The binder covers a patch of prolactin-inducible protein made of several strands and their neighbouring loops, where hydrophobic side chains and accessible backbone lie among positively charged residues. All structures and binding outcomes here are computational estimates, and none has been measured.

Target sequence: MYHLQTLSSSIAIIFLGLSLQLLTTSEATDIQKVLEVNVIPMRPAKPGEKIELACSVQSYLGNCALVKVYTLSNLPVDFPFGNFSYTYCVCPGEAKTFYWTIQSSRTVNVGCRAAFHLDDVCPEGQNSVPPQHKRRYGINMKILKIIN

Starting binder, a nanobody: EVQLVESGGGVVQPGGSLRLSCAASGFTISTNAMYWYRQAAGIERELIASIFSDGGTKYVKSVKGRFTISRDNSENTMYLQMNSLRAEDTGLYYCAKTAGGYIFDAAGDPGTLDYWGQGTLVTVSS

Predicted structure:
Amino acid sequence: MYHLQTLSSSIAIIFLGLSLQLLTTSEATDIQKVLEVNVIPMRPAKPGEKIELACSVQSYLGNCALVKVYTLSNLPVDFPFGNFSYTYCVCPGEAKTFYWTIQSSRTVNVGCRAAFHLDDVCPEGQNSVPPQHKRRYGINMKILKIIN
Amino acid sequence: EVQLVESGGGVVQPGGSLRLSCAASGFTISTNAMYWYRQAAGIERELIASIFSDGGTKYVKSVKGRFTISRDNSENTMYLQMNSLRAEDTGLYYCAKTAGGYIFDAAGDPGTLDYWGQGTLVTVSS
Repeated sequence: MYHLQTLSSSIAIIFLGLSLQLLTTSEATDIQKVLEVNVIPMRPAKPGEKIELACSVQSYLGNCALVKVYTLSNLPVDFPFGNFSYTYCVCPGEAKTFYWTIQSSRTVNVGCRAAFHLDDVCPEGQNSVPPQHKRRYGINMKILKIIN
Repeated sequence: EVQLVESGGGVVQPGGSLRLSCAASGFTISTNAMYWYRQAAGIERELIASIFSDGGTKYVKSVKGRFTISRDNSENTMYLQMNSLRAEDTGLYYCAKTAGGYIFDAAGDPGTLDYWGQGTLVTVSS
């Protein structure tokens, strides 16, 4: 350490700065999720085979909150029975699962996004609002592997 | 930093044509689903055209056959060619994408888009 005071001090300062930046970046980017989405893994399928997409949504807010749930994918997929969005009042302590039927001719990543619908309230009038500094949506995707 | 900048709007007579541009920076346009929305006065934004990473396109019924979405990957720019313009096409036109460049197939809800340009105004009047 001490013999680094000219050239090696610059290297040591850069290394310590990088280490501190990694720790700070890790803690600063540790986004507190208030809405979690999990996608049930899908079995491999043949081209055009109908497969169930299932997304589980859980809120970590203290009270119920109105949530909209959408499908997402990296490439187009077909929805033979429709691609509906869901609006649902998600309450603490339980996960809610939402379903679609999908099909694809190629391997894709597909899943869901759930976002708080901040302009409306749950019917019972009890609502949590996520803090401004927390992520207001959850997202997840899983592979739909297509095999011939 | 992701940025989207629209241009090419203006005043045009009915039956005329315009080409809108969406210059993208901070990401590669060819690997992202990209969208055009429009907003008439007093109305919510509506999705009008989509282009996907595989080059596939999708249009709402009211513009299908008149509008063409395309992209130039070397310029990192998306385009909307608008032909046979009508008074009802008047509005503010936006390009948009999700944070990961994902496709959402229930794409009528602008609340699912994370990045928007500032918009470019198209006025169709005689």

Numbering runs sequentially along each chain rather than by an antibody scheme. Every mutation is in the binder, and each step is made from, and compared with, the best design so far.

## Step 1: F104V and G111D

Q: In the binder's CDR3 loop, F104 rests on target L72, while G111 has no steady partner. Is predicted binding stronger or weaker with F104V and G111D?

A: Much stronger, and both mutations are carried forward. V104 lies against target Y70, which D111 grazes, while binder T112 loses its backbone hydrogen bond to target R113. Valine may fit this strand more easily than a bulky ring, but neither mutation can be credited alone.

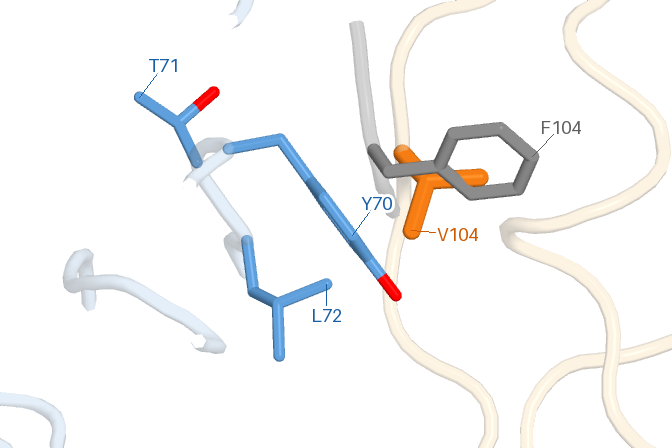
F104V near target Y70, T71 and L72, with the old side chain gray, the new one orange and target residues blue. Here and below, any dashes link polar atoms that lie close in one sampled model; the description keeps to bonds found in a majority of the models.

## Step 2: V104F and T112M

Q: Binder V104 and T112, both in CDR3, lean on target Y70. What would you expect V104F with T112M to do to binding?

A: Probably weaken it, so the pair is dropped. M112 keeps target Y70 and adds packing and a backbone hydrogen bond with target R113, but F104 only skims target T71 and L72. A poorly seated ring may outweigh those gains.

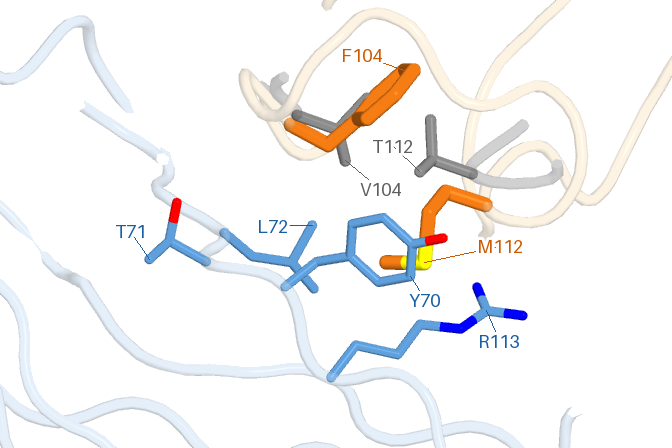
V104F and T112M beside target Y70, T71, L72 and R113.

## Step 3: I103L and D109Y

Q: In CDR3, I103 pairs backbones with target S73 and nestles against target N74, L75 and P76, while D109 forms a salt bridge with target K68. Do I103L and D109Y make a better or a worse binder?

A: A far worse one, by prediction. L103 keeps the backbone bond but packs against target P76 alone, and Y109 merely brushes target K68 and S85. Binder S53 gains a hydrogen bond to target N74, apparently too little to offset looser packing and a lost charge pair.

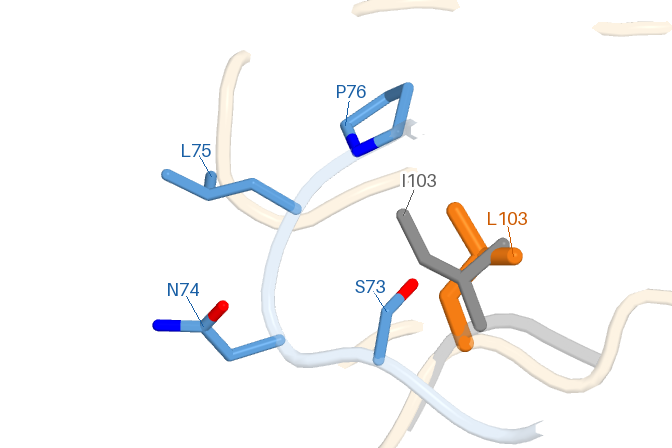
I103L beside target S73, N74, L75 and P76.

## Step 4: D105H

Q: D105 in CDR3 makes only glancing contact with target N83. Which word suits the modelled binding of D105H, stronger or weaker?

A: Stronger, and D105H joins F104V and G111D in the best design so far. H105 pairs backbones with target T71, hydrogen-bonds to target S73 and packs against target T71, L72 and F79. Binder S53 and Y102 also gain contact with target N74, and binder D54 with target P76. Histidine probably suits this partly hydrophobic spot because its ring can both pack and hydrogen-bond.

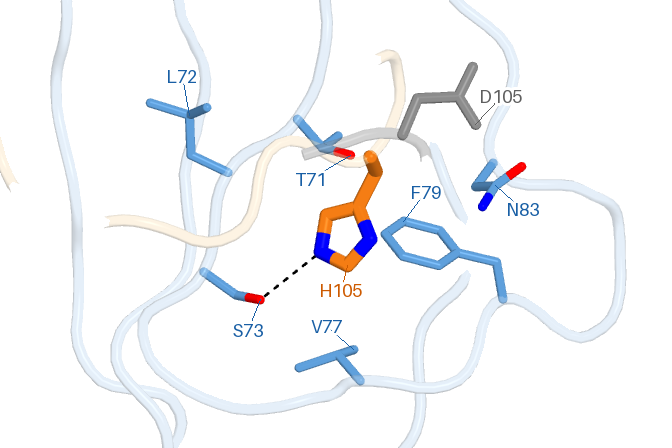
D105H among target T71, L72, S73, F79 and N83.

## Step 5: S53Y

Q: S53, in the binder's CDR2 loop, hydrogen-bonds to the backbone of target N74. What is S53Y expected to do to binding, if anything?

A: Probably weaken it greatly. Y53 loses the bond and hardly meets target N74, and neighbouring binder D54 comes off target P76. The ring seems too large for a position so close to the target's backbone.

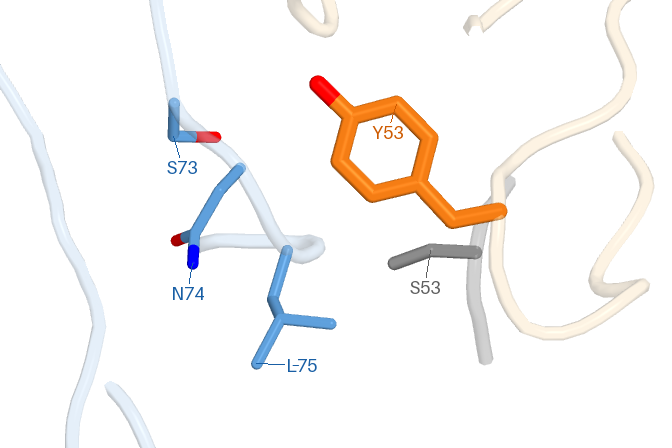
S53Y near target S73, N74 and L75.

## Step 6: Y102F and T112S

Q: In CDR3, Y102 spans target L72, S73, N74, I139 and M141, and T112 touches target Y70. Would you judge the binder better or worse with Y102F and T112S?

A: Worse, as computed. S112 still meets target Y70, but F102 loses target N74 and I139. Tyrosine's hydroxyl may help the ring cover the whole patch, though its effect is not isolated here.

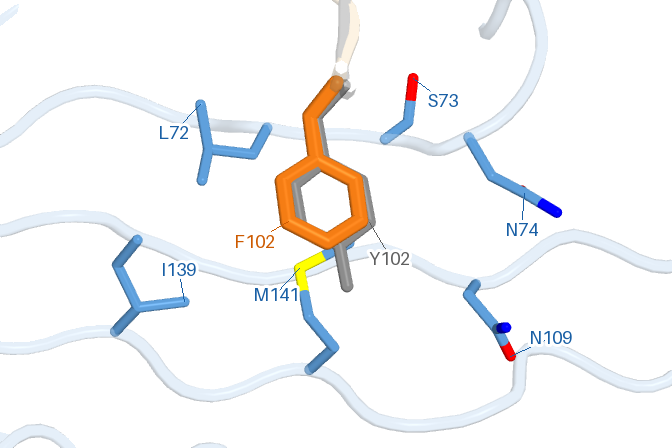
Y102F with target L72, S73, N74, I139 and M141.

## Step 7: I103Y

Q: Binder I103 bonds to the backbone of target S73 and fits against target N74, L75 and P76. Stronger or weaker: what is the prediction for I103Y?

A: Much weaker. Y103 retains the backbone bond, but of those three loop residues it contacts only P76. Isoleucine's compact shape, branched near the backbone, probably matches this loop better than a long, flat side chain.

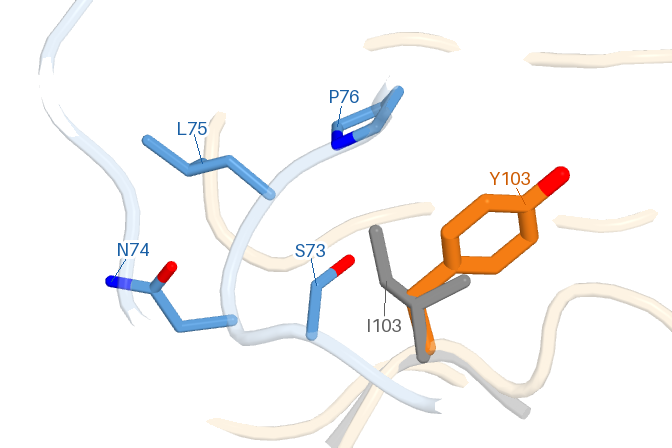
I103Y against target S73, N74, L75 and P76.

## Step 8: V104I

Q: Binder V104 sits against target Y70 and L72. How would you expect V104I to affect binding?

A: Probably weaken it. I104 touches the same two residues, so the contacts do not explain the result. There may be little room for even one more carbon.

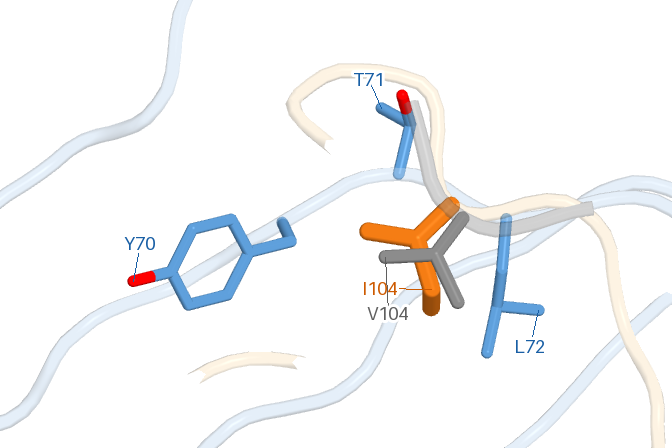
V104I beside target Y70, T71 and L72.

## Step 9: H105N

Q: Binder H105 hydrogen-bonds with target T71 and S73 and lies against target T71, L72 and F79. Does H105N give a better or a worse binder?

A: A worse one in the model. N105 keeps those bonds and adds others to target T71 and N83, but loses target L72, while binder A106 leaves target Y70. The ring's packing appears to be worth more than extra hydrogen bonds.

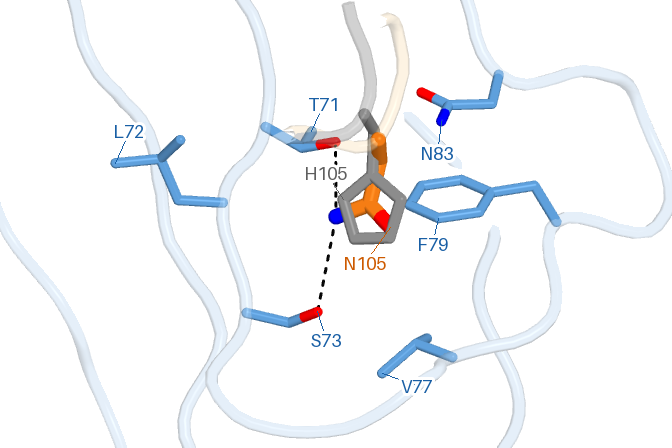
H105N among target T71, L72, S73, F79 and N83.

## Step 10: Y102W and T112S

Q: Binder Y102 covers target L72, S73, N74, I139 and M141, and binder T112 meets target Y70. Is computed binding stronger or weaker with Y102W and T112S?

A: Weaker. W102 trades target I139 for target N109, and S112 stays on target Y70. The larger ring may sit less well on the hydrophobic patch, although the serine could share the blame.

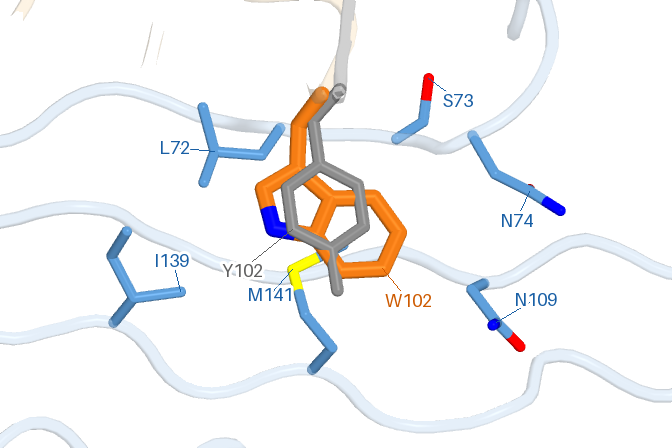
Y102W near target L72, N74, N109, I139 and M141.

## Step 11: I103D and H105R

Q: Binder I103 and H105 pair with the backbone of target S73 and T71 and cover hydrophobic residues, including target L75 and F79. What should we expect of binding with I103D and H105R?

A: Probably a severe weakening. The binder cannot be placed reliably, so its new contacts are unknown. Burying charges against a largely nonpolar surface is costly, which is a plausible cause.

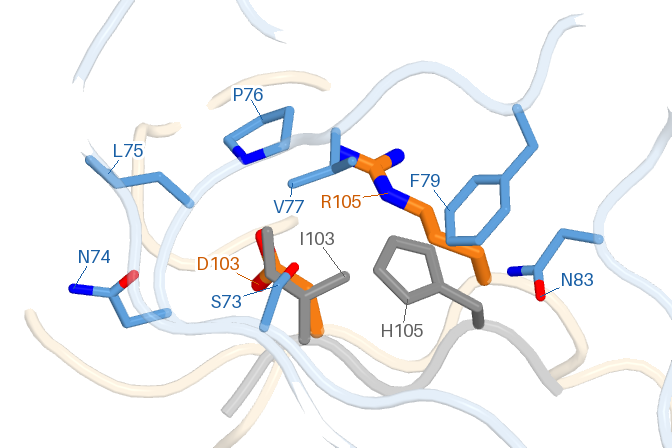
I103D and H105R with target S73, L75, P76, F79 and N83.

## Step 12: D54P

Q: D54 in CDR2 lies against target L75, P76 and R106, forming a salt bridge with the arginine. Is the binder better or worse with D54P?

A: It is predicted to be far worse. P54 retains only target L75, and binder S53, Y102 and I103 all lose contact with target N74. Proline removes the charge pair, and its rigid backbone may also distort CDR2.

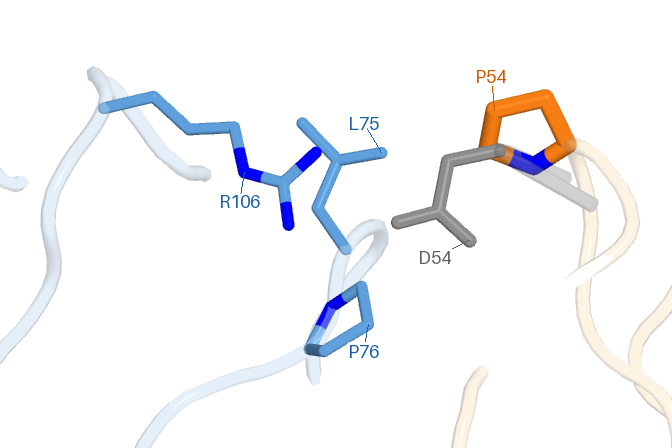
D54P beside target L75, P76 and R106.

## Step 13: S53N and Y102F

Q: Binder S53 bonds to the backbone of target N74, which binder Y102 also touches at the edge of its patch. Do S53N and Y102F make modelled binding stronger or weaker?

A: Weaker. N53 preserves the bond and F102 keeps target L72, S73, I139 and M141, but both F102 and binder I103 lose target N74. This echoes step 6 in suggesting a role for the hydroxyl, again with a second mutation clouding the comparison.

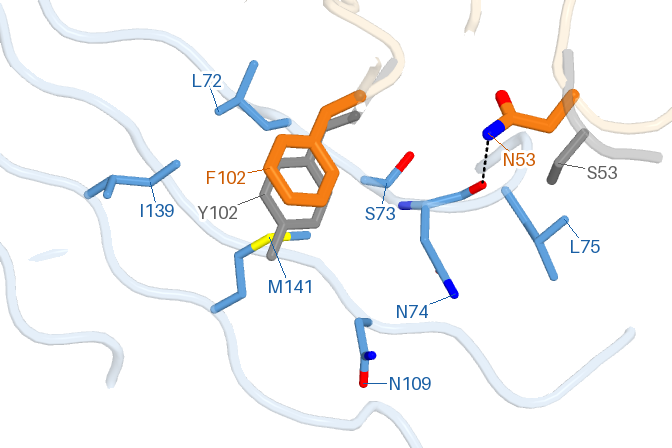
S53N and Y102F near target L72, S73, N74, I139 and M141.

## Step 14: V104W

Q: Binder V104 contacts both Y70 and L72 on the target strand. What effect on binding would you predict for V104W?

A: Probably a large loss. W104 keeps only target Y70, and binder S53 and Y102 come away from target N74. Binder D111 gains a salt bridge with target K68, but the bulky indole seems to push other parts of the interface out of place.

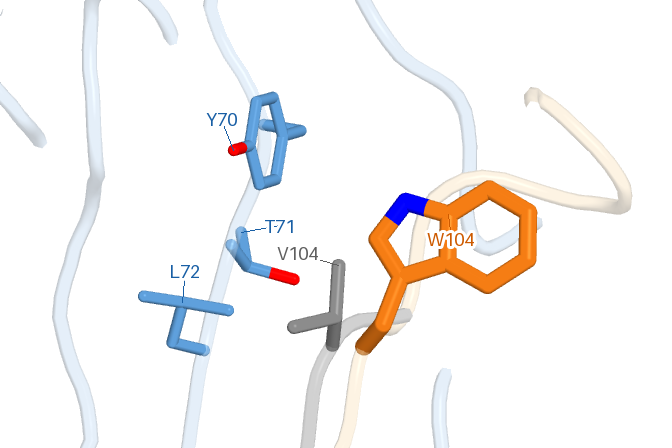
V104W against target Y70, T71 and L72.

## Step 15: Y102N and H105A

Q: Binder Y102 stretches from target N74 to target I139 and M141, while binder H105 engages target T71, L72, S73 and F79. Do Y102N and H105A leave a better or a worse binder?

A: A much worse one, computationally. N102 touches only target L72. A105 keeps target T71 and F79 and adds target N83, but loses target L72 and the bond to target S73. Removing both rings probably sacrifices too much packing.

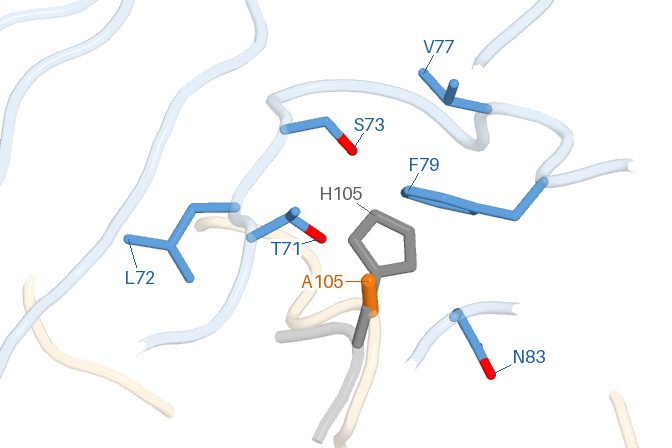
H105A among target T71, L72, S73, F79 and N83.

## Step 16: D54S and D109R

Q: Binder D54 and D109 form salt bridges with target R106 and K68, respectively. Is binding predicted to be stronger or weaker with D54S and D109R?

A: Far weaker. The binder shifts position, S54 hydrogen-bonds to target E124, and R109 finds no lasting partner. Losing both bridges probably unseats it, and arginine may also be repelled by target K68.

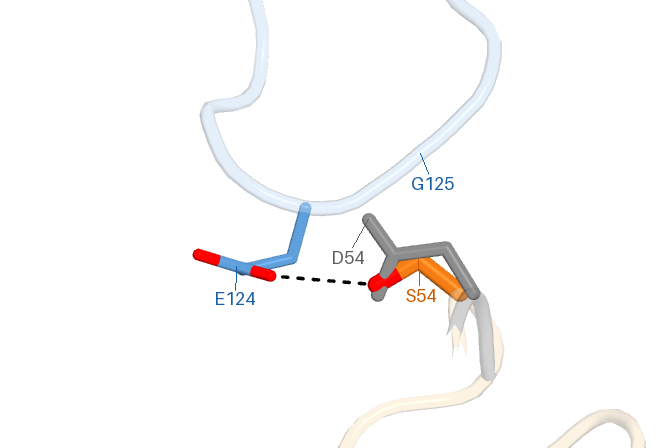
D54S near target E124 and G125, with the old binder laid onto the new pose.

## Step 17: V104S and T112S

Q: Binder V104 rests on target Y70 and L72, and binder T112 on target Y70. What, if anything, would you expect V104S and T112S to do to binding?

A: Probably nothing much, and the best design so far stays. S104 lightly brushes target Y70, T71 and L72, while S112 keeps target Y70 and gains a backbone hydrogen bond to target R113. Smallness may matter more than hydrophobicity at binder position 104, or the two effects may cancel.

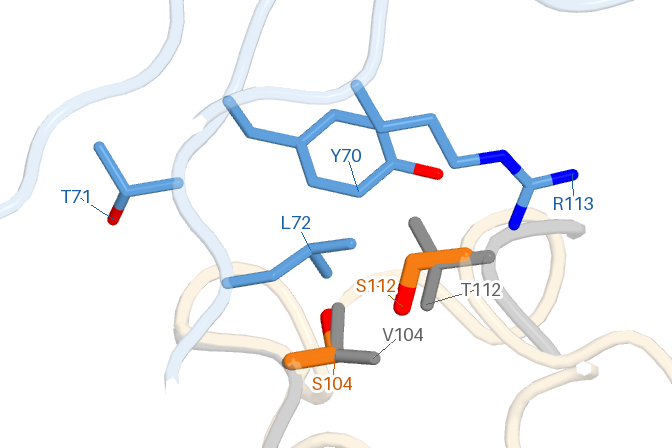
V104S and T112S beside target Y70, T71, L72 and R113.

## Step 18: S53L and Y102R

Q: Binder S53 bonds to target N74, and binder Y102 lies across target L72, S73, N74, I139 and M141. How would you assess S53L with Y102R, better or worse?

A: Far worse in predicted binding. Leucine's side chain cannot hydrogen-bond and only grazes target N74, while R102 keeps just target L72 and M141. The lost bond and a flexible, charged chain on a hydrophobic patch may both contribute.

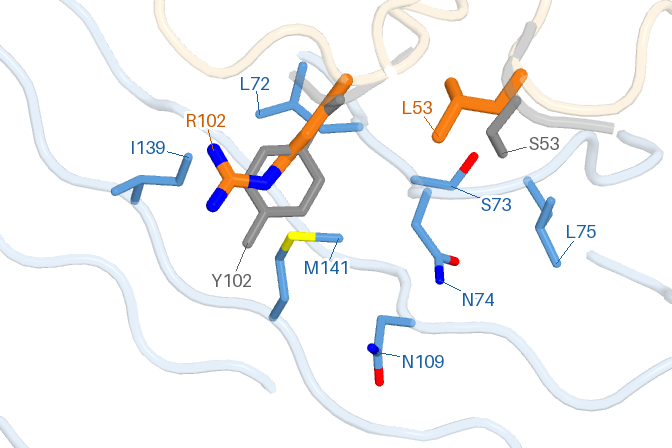
S53L and Y102R near target L72, N74, I139 and M141.

## The overall best design

The design from step 4, carrying F104V, D105H and G111D, ranks best. It is predicted to bind far better than the start, and its interface is modelled with confidence.

Final sequence: EVQLVESGGGVVQPGGSLRLSCAASGFTISTNAMYWYRQAAGIERELIASIFSDGGTKYVKSVKGRFTISRDNSENTMYLQMNSLRAEDTGLYYCAKTAGGYIVHAAGDPDTLDYWGQGTLVTVSS

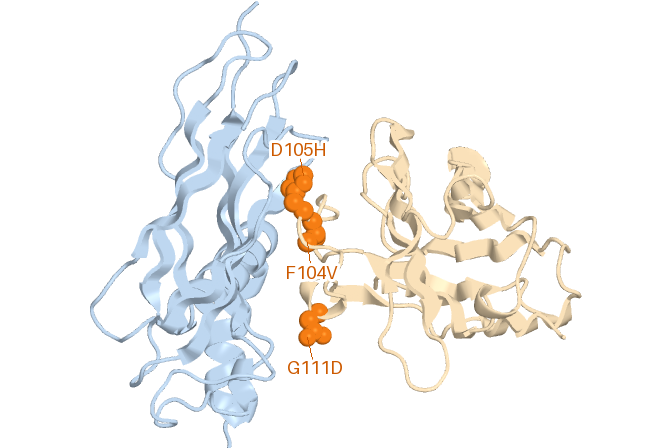
The whole final complex, with the target pale blue, the binder pale orange and the side chains changed by F104V, D105H and G111D as orange spheres.

## What this target wants from a binder

The predictions favor a CDR3 that runs along the target strand, with binder positions 103 and 105 pairing with the backbone of target S73 and T71. Those bonds survive in many poorer variants, so side-chain fit appears to matter as well. The preferred binder residues are tyrosine at 102 to span target N74, I139 and M141, isoleucine at 103 against the target loop, something small such as valine at 104, and histidine at 105 to combine packing with a hydrogen bond.

Around this core, they favor a small hydrogen-bonding residue at binder position 53 and acidic residues facing the target's positive charges. Binder D54, D109 and D114 pair with target R106, K68 and R113, respectively, though of these only D54 is mutated alone.

They argue against bulk at binder positions 53 and 104, proline at 54, and tyrosine at 103. On the evidence of paired mutations, it also seems best to avoid charged replacements at 102, 103 and 105, and the loss of the acid at 109.